Student: The target is a DUF721 domain-containing protein from Cytophagales: MSVTARKTQAQSVGEAFEAFLNAYKLRSRYNETYLVAYWEKLMGTSIAQRTEKLYINRGVLFLGISSAPLRQELVLAKSRIIALLNKEMGSEIITDVVFI

The starting antibody Fv, numbered sequentially along its heavy (HC) and light (LC) chains, is: VH: EVQLVQSGAEVKKPGASVKVSCKASGYNSFDAYIHWVRQAPGQGLEWIGGISLKSGKAFYRRKFQGRVTMTADTSTSTVYMELSSLRSEDTAVYYCARRTFLTDTFVYWGQGTLVTVSS VL: DVQVTQSPSSLSASVGDRVTITCRSSESALDEDGNENFSWYLHKPGKAPQLLIYEASKRLSGVPDRFSGSGSGTDFTLTISSLQPEDFATYYCQQYRDNIITFGQGTKVEIK

Here is the predicted structure of the unmutated complex.
């Protein structure tokens, strides 16, 4: 049995919906839901609770952070955040982070 | 504003112990690592070790293993560094510093605590 | 253990001079994610150290443009393009590798 057969359910949902959304742009809510889940999973509840705005536009992750000290620390960690998110998502989706 | 406030200066005799505190305030620091760095007169910065404020797990530079103990009190956001069997060469300013999230740099430092070991 | 050699150990300079400080590490500062775990600090007596440069070349917000960092792997340089009166201090490089923080021995920049 191939690895392809084992992945069919999860892979077809993620890959098929991603391809469909990219081609027709029908489900921006779906992409936002995954981004929110990845953000909290990777950054933890404390950071997620202080994230007021979170979206991707043309490969740029936009972050609204309610705590100024936290925002300053995240600025220093920008390249680490990019690497962490791209690694979790399995592709080079994020190219930059902008704090708003 | 993030602040690290350390306990006051100490004068000790050789063979004694000293315990320096570092209280963190500002945004939530329960997932923070606090490190200790010292500077003896005429010398450079020397890293001692660090501790997780949340878990209390500590790690020490090998040179200090067996003489240093770090503890954390999560309820007061305070860490402690205790150095035992003091020698004159332990005379230094001791700094606590907060490791920046996901990095290995220190933006926030305590004001420093002078520990003098003299007979 | 990582060894970080910083040079020179001291120098005398005038306001307006260009200053170059180097650090060499026995182990690469580059991690698996392509980040350089190498930083530069300024330290004045009676004050806490101040971060200037992180990830080899990135300036901390509020640090003047005259400070620049360069290098990769094992060799790193801090340059002050035009020394100002407030820049007379001791400078330290710092590397992180394998959960160990290592500082260079420092470079004291004194007024000529």
């Amino acid at each position: 049995m191939s690895v392809t057969a084992r992945k069919t359910q999860a892979q077809s949902v993620g890959e098929a919906f991603e391809a469909f959304l990219n081609a027709y742009k029908l489900r921006s809510r779906y992409n936002e839901t995954y981004l929110v889940a990845y953000w909290e999973k990777l950054m933890g509840t404390s950071i997620a609770q202080r994230t007021e705005k979170l979206y991707i536009n043309r490969g740029v992750l936009f972050l609204g952070i309610s705590s100024a000290p936290l925002r300053q620390e995240l600025v220093l960690a920008k390249s680490r955040i990019i690497a962490l998110l791209n690694k979790e998502m399995g592709s080079e989706i994020i190219t930059d982070v902008v704090f708003i | 504003e993030v602040q690290l406030v350390q306990s006051g200066a100490e004068v000790k005799k050789p063979g004694a112990s000293v315990k320096v505190s570092c209280k963190a305030s500002g945004y939530n620091s329960f997932d923070a690592y606090i490190h200790w760095v010292r500077q003896a007169p005429g010398q450079g910065l020397e890293w001692i070790g660090g501790i997780s404020l949340k878990s209390g797990k500590a790690f020490y530079r090998r040179k200090f293993q067996g003489r240093v103990t770090m503890t954390a009190d999560t309820s007061t956001s305070t860490v402690y560094m205790e150095l035992s069997s003091l020698r004159s060469e332990d005379t230094a300013v001791y700094y606590c510093a907060r490791r920046t999230f996901l990095t290995d740099t220190f933006v926030y430092w305590g004001q420093g605590t002078l520990v003098t070991v003299s007979s | 253990d990582v060894q970080v050699t910083q040079s020179p150990s001291s120098l005398s300079a005038s306001v307006g001079d260009r200053v170059t400080i180097t650090c060499r590490s026995s182990e690469s500062a580059l991690d698996e994610d392509g980040n350089e775990n190498f930083s530069w600090y300024l330290h004045k007596p009676g004050k806490a150290p101040q971060l200037l440069i992180y990830e080899a070349s990135k300036r901390l917000s509020g640090v003047p443009d005259r400070f620049s960092g360069s290098g990769s792997g094992t060799d790193f340089t801090l340059t002050i393009s035009s020394l100002q009166p407030e820049d007379f201090a001791t400078y330290y490089c710092q590397q992180y590798r394998d959960n160990i923080i290592t500082f260079g021995q420092g470079t004291k920049v004194e007024i000529k």

Tutor: All structures and binding effects here are computed predictions, not laboratory measurements.

Student: What happens in the first trial, with HC F30L and T100D plus LC N35I and N37E?

Tutor: HC F30 grazes target S46, and HC T100 rests against target E73 and L76. LC N35 and N37 hydrogen-bond to target S79 and R80, respectively. The variant is expected to be a weaker binder, so the start remains the working design. No reliable pose emerges. An aspartate near target E73 might be repelled, but the mutations cannot be judged separately.

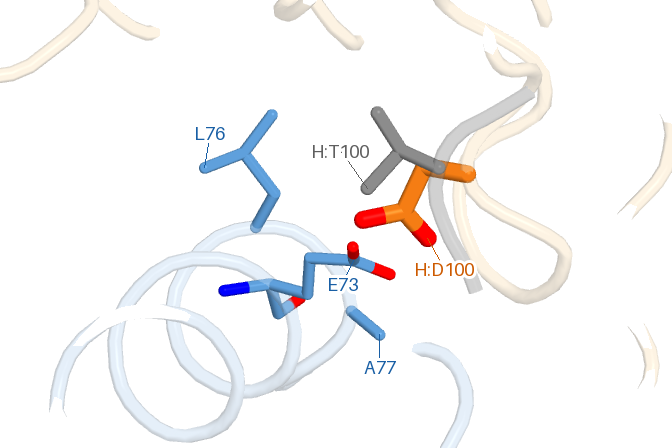
HC T100D is overlaid on the earlier pose near target E73, L76 and A77, with the old side chain gray, the new one orange and target residues blue. Here and below, any dashes link polar atoms that lie close in one sampled model; the discussion ignores those that don't recur across predictions.

Student: What about HC F30P with T100S?

Tutor: These replace the same residues beside target S46, E73 and L76. The pair is predicted to weaken binding and is dropped. Its placement is uncertain, so contacts offer no explanation, though proline could distort CDR-H1 and serine lacks threonine's methyl group for packing.

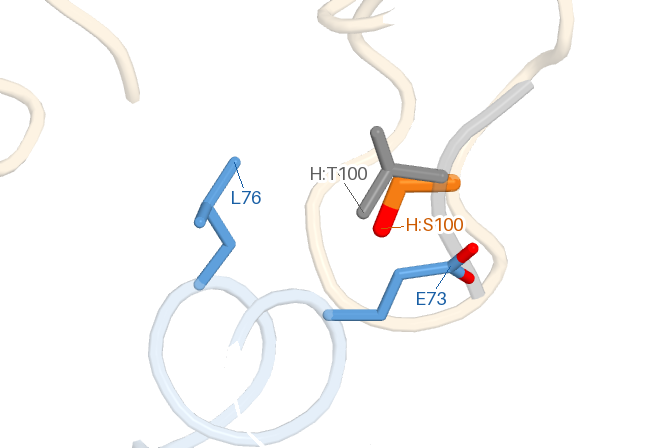
HC T100S is superimposed on the earlier pose beside target E73 and L76.

Student: And LC E55K with L60F, in CDR-L2?

Tutor: LC E55 forms a salt bridge with target R80 and a hydrogen bond with S79, while LC L60 lies against target L76. The calculation disfavors this variant and gives no dependable pose. Putting a positive lysine near the target's arginine is a plausible cause, although the bulkier phenylalanine may contribute.

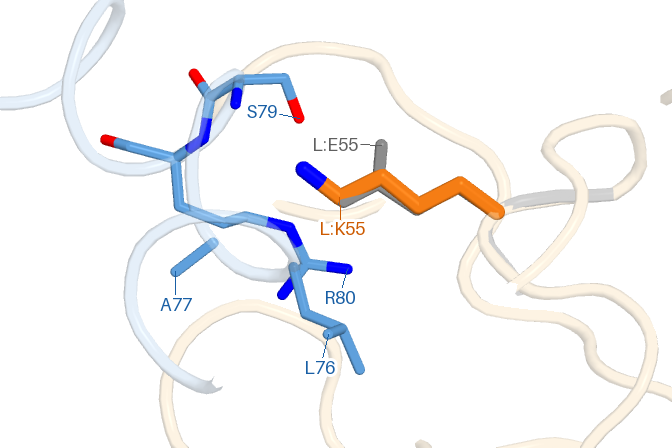
LC E55K is laid onto the earlier pose near target L76, S79 and R80.

Student: What does HC T105F do alone?

Tutor: HC T105, in CDR-H3, only brushes target L76. The modelled interface improves greatly, and this becomes the working design. The phenylalanine now packs against that leucine, probably burying a nonpolar surface that the short, polar threonine can hardly reach.

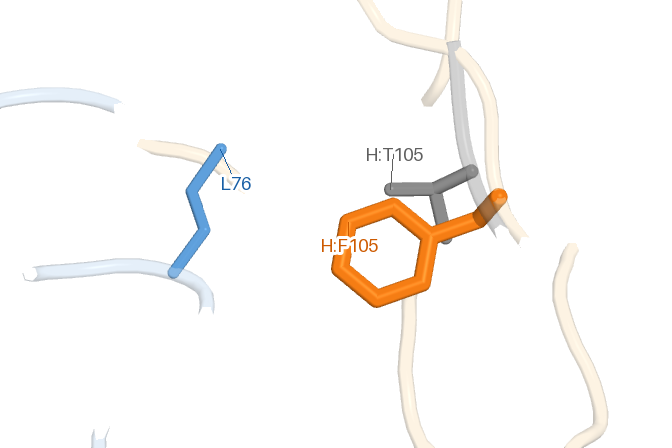
HC T105F is shown beside target L76.

Student: How about HC G26R and L102F with LC E36D and Y54F?

Tutor: HC G26 has no persistent contact. HC L102 touches target R80 and I81, with a backbone hydrogen bond to R80. LC E36 skims target R80, and framework residue LC Y54 leans on target L76. The set is predicted to destabilize the complex severely and is discarded. Without a trustworthy pose, the cause remains open.

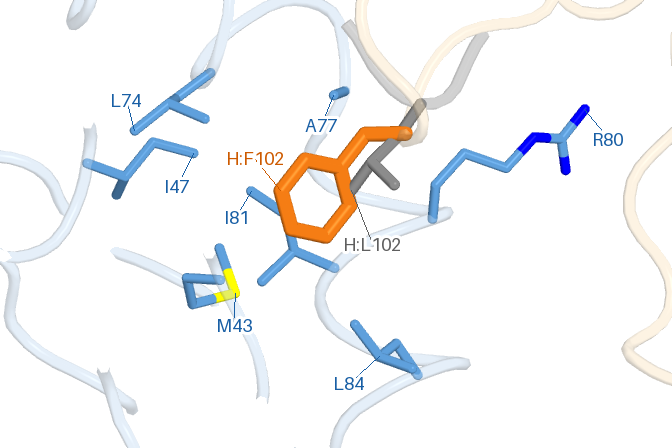
HC L102F appears among target M43, L74, A77, R80 and I81.

Student: What if HC T100K is the only mutation?

Tutor: The threonine sits against target E73 and L76. With lysine, the design is expected to be a much weaker binder, and it has no well-defined pose. One might expect attraction to the glutamate, but this site may lack room for a long, charged side chain. HC T100 stays.

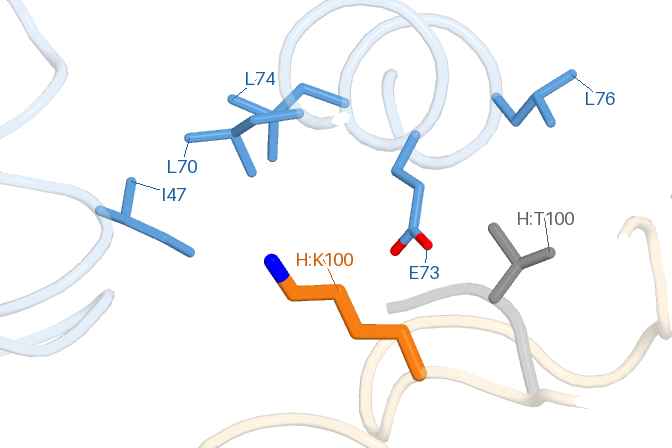
HC T100K is overlaid on the earlier pose near target L70, E73, L74 and L76.

Student: And HC T100L with LC Y54E?

Tutor: Both original residues contact target L76, and the threonine also meets target E73. The pair is strongly disfavored by the calculation, leaving no credible pose to inspect. Leucine may fit poorly where threonine sits, or glutamate may be a poor neighbor for the target's leucine.

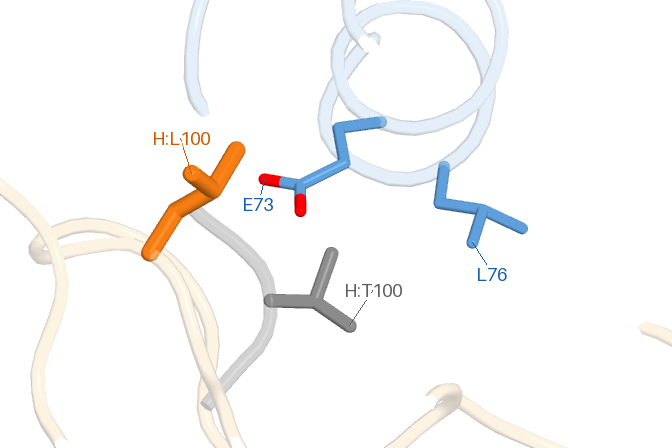
HC T100L is placed on the earlier pose beside target E73 and L76.

Student: What follows from HC Y27F and F105S?

Tutor: In the working design, HC Y27 just reaches target E73, and HC F105 covers target L76. The modelled interface deteriorates sharply, so neither mutation is kept. HC F27 meets target P69, but HC S105 makes no lasting contact, and HC F101 loses its hold on target I47 and E73. Given the earlier effect of HC T105F, removing that ring probably accounts for much of the loss.

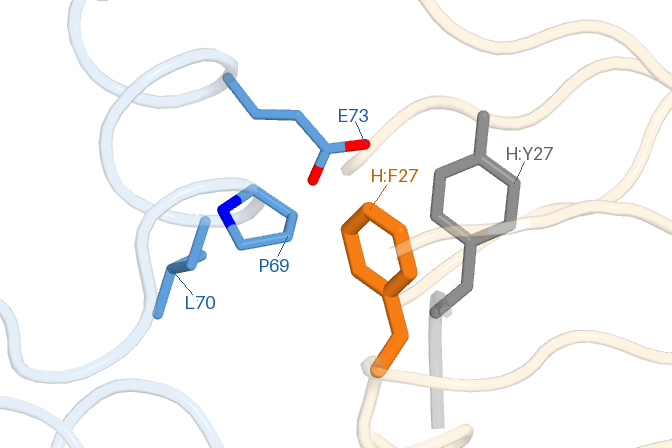
HC Y27F is drawn with target P69, L70 and E73.

Student: How does HC F30I fare?

Tutor: This CDR-H1 phenylalanine now lightly touches target S46, I47, L70 and E73. Predicted binding is essentially unchanged, and the working design stands. The isoleucine only grazes target S46. Elsewhere, gains such as HC L102 against target A77 may offset losses such as HC F101 against target L74.

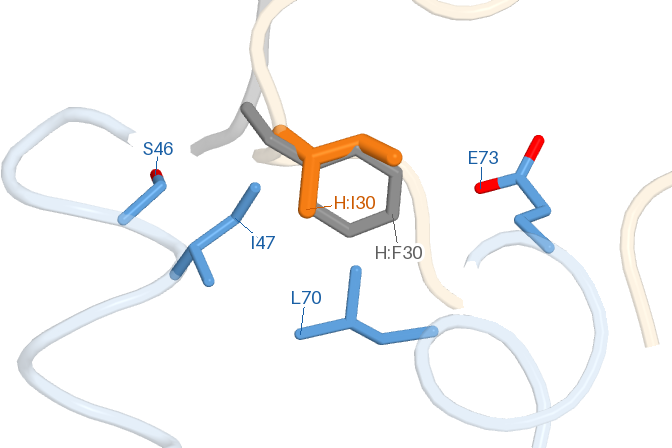
HC F30I is shown near target S46, I47, L70 and E73.

Student: Suppose HC F30I comes with HC D104T?

Tutor: HC F30 has those same light contacts, and HC D104 forms a salt bridge with target R80. Together the mutations are predicted to strengthen binding greatly, and both are carried forward. HC I30 nestles against target I47 and L70, HC T104 has no stable contact, and LC K58 gains a hydrogen bond to target S79.

Since HC F30I alone is neutral, HC D104T appears decisive, at least alongside it. Perhaps removing the charge lets the loops settle differently, but the contacts do not clearly explain why giving up a salt bridge helps.

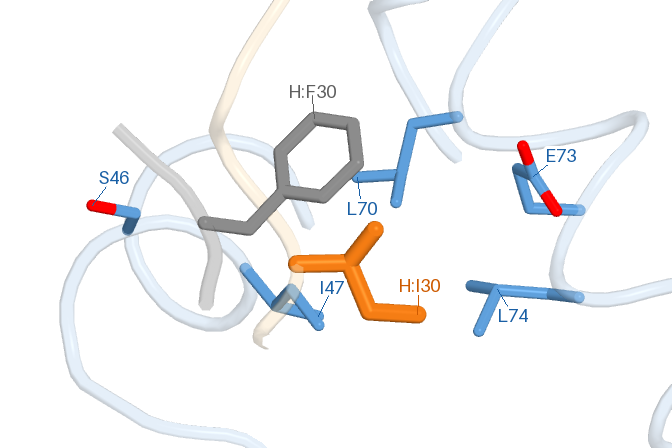
HC F30I appears with target S46, I47, L70, E73 and L74.

Student: What about HC Y27V, S29I and F101W with LC N35I?

Tutor: HC Y27 lies across target P69, L70 and E73, HC S29 meets target R50, and HC F101 touches target M43. LC N35 now only skims target S79 and R80. This combination is predicted to stabilize the complex and becomes the working design.

HC V27 retains target P69, HC I29 spans target S46, R50 and L70, and HC W101 reaches target L42 and L84. LC I35 presses against target S79 and R80, and that arginine gains a salt bridge from LC D31 and a hydrogen bond from LC N37. Broader nonpolar coverage of the helices probably helps, but no single mutation can take the credit.

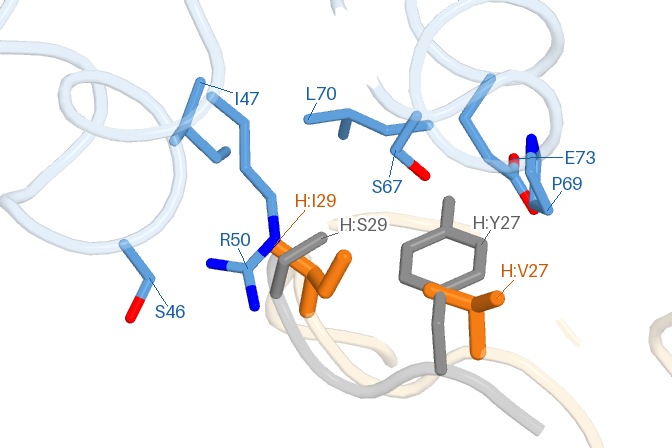
HC S29I and Y27V are shown with target S46, R50, P69, L70 and E73.

Student: And HC I30H, L102M and T104W with LC Y54F?

Tutor: HC I30 contacts target I47 and E73, and HC L102 contacts target M43, A77 and R80. HC T104 brushes target R80, while LC Y54 rests on target L76. The result is expected to be a weaker binder and is set aside. HC M102, HC W104 and LC F54 preserve their predecessors' contacts, but HC H30 disengages, and HC I29 loses target S46 and R50. That suggests poorer CDR-H1 packing, though histidine is not tested alone.

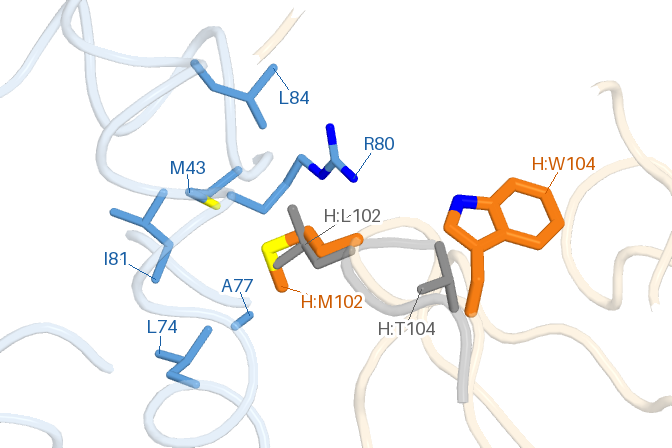
HC L102M and T104W are drawn near target M43, L74, A77 and R80.

Student: What do HC I29E and V107T do?

Tutor: HC I29 lies against target S46, R50 and L70, and HC V107 hardly reaches target L76. The calculation has no clear preference, so the working design is retained. HC E29 forms a salt bridge with target R50 and hydrogen bonds with target S46 and S67, while HC T107 stays peripheral. The new polar contacts may merely repay the cost of taking glutamate out of water.

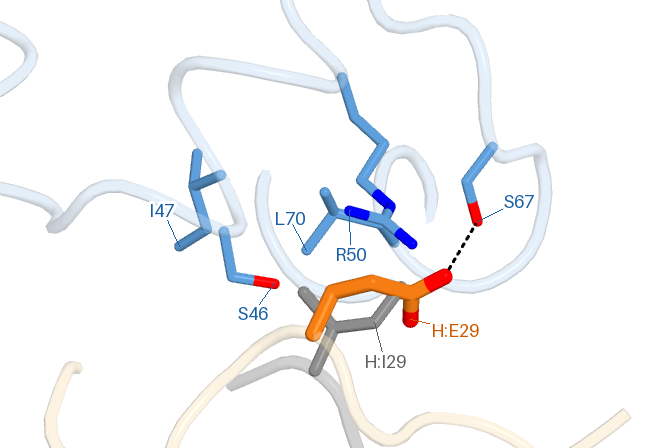
HC I29E is shown among target S46, R50, S67 and L70.

Student: How about HC L102E with LC Y54K?

Tutor: The leucine sits against target M43, A77 and R80, and the tyrosine against target L76. These mutations are predicted to weaken binding drastically and are dropped. HC E102 keeps only target R80, and LC K54 trades packing for a hydrogen bond to the backbone of target L76. Both put charge beside nonpolar surface, a likely penalty, though their shares are unknown.

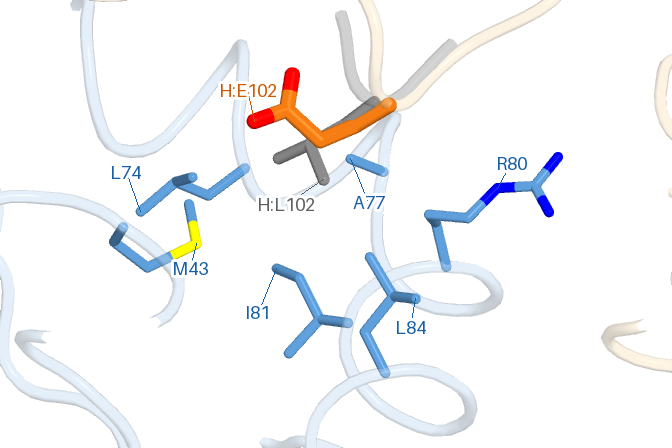
HC L102E appears beside target M43, A77, R80 and L84.

Student: And HC Y108D?

Tutor: HC Y108 makes only glancing contact with target E73. The modelled interface is about as good as before, and the mutation is not adopted. The aspartate lies near that like-charged glutamate, perhaps with enough water around it to soften the repulsion.

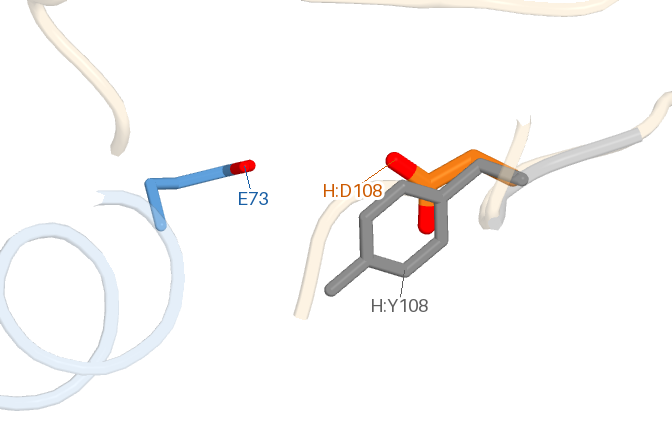
HC Y108D is shown next to target E73.

Student: Which design is best overall?

Tutor: The one carrying HC Y27V, S29I, F30I, F101W, D104T and T105F with LC N35I. It has a confidently modelled interface and is expected to be a much stronger binder than the start: VH: EVQLVQSGAEVKKPGASVKVSCKASGVNIIDAYIHWVRQAPGQGLEWIGGISLKSGKAFYRRKFQGRVTMTADTSTSTVYMELSSLRSEDTAVYYCARRTWLTTFFVYWGQGTLVTVSS VL: DVQVTQSPSSLSASVGDRVTITCRSSESALDEDGIENFSWYLHKPGKAPQLLIYEASKRLSGVPDRFSGSGSGTDFTLTISSLQPEDFATYYCQQYRDNIITFGQGTKVEIK

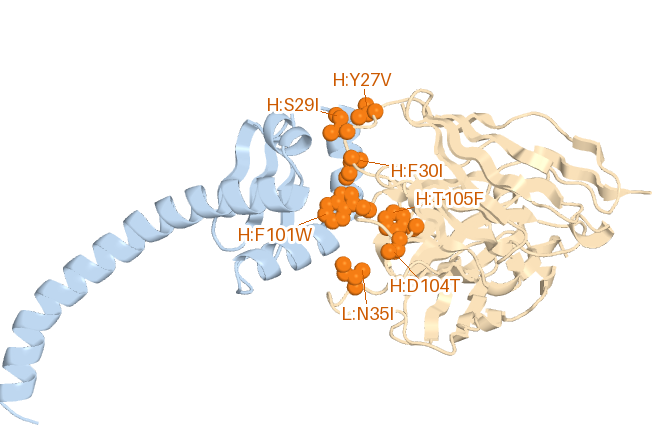
The whole final complex shows the target in pale blue, the binder in pale orange and side chains that differ from the start as orange spheres.

Student: So what does this target want from a binder?

Tutor: The predictions favor nonpolar side chains along its helices. The clearest case is an aromatic ring at HC 105 against target L76, which HC T103 and LC Y54 also contact. HC W101 and L102 cover target L42, M43, A77 and L84, while branched residues at HC 27, 29 and 30 meet target P69, L70 and I47, although their support comes from combined mutations.

Polar partners complete the modelled interface: HC R98 for target E73, LC D31, D33 and N37 for target R80, LC D33 for target K87, and LC E55 and K58 for target S79. Yet a salt bridge guarantees nothing, since threonine is preferred to aspartate at HC 104, and the variant with glutamate at HC 29 merely ties.

The calculations favor keeping threonine at HC 100 and avoiding lysine there. More tentatively, they argue against serine at HC 105, a charge reversal at LC 55, and charged residues at HC 102 or LC 54, where the target offers nonpolar surface.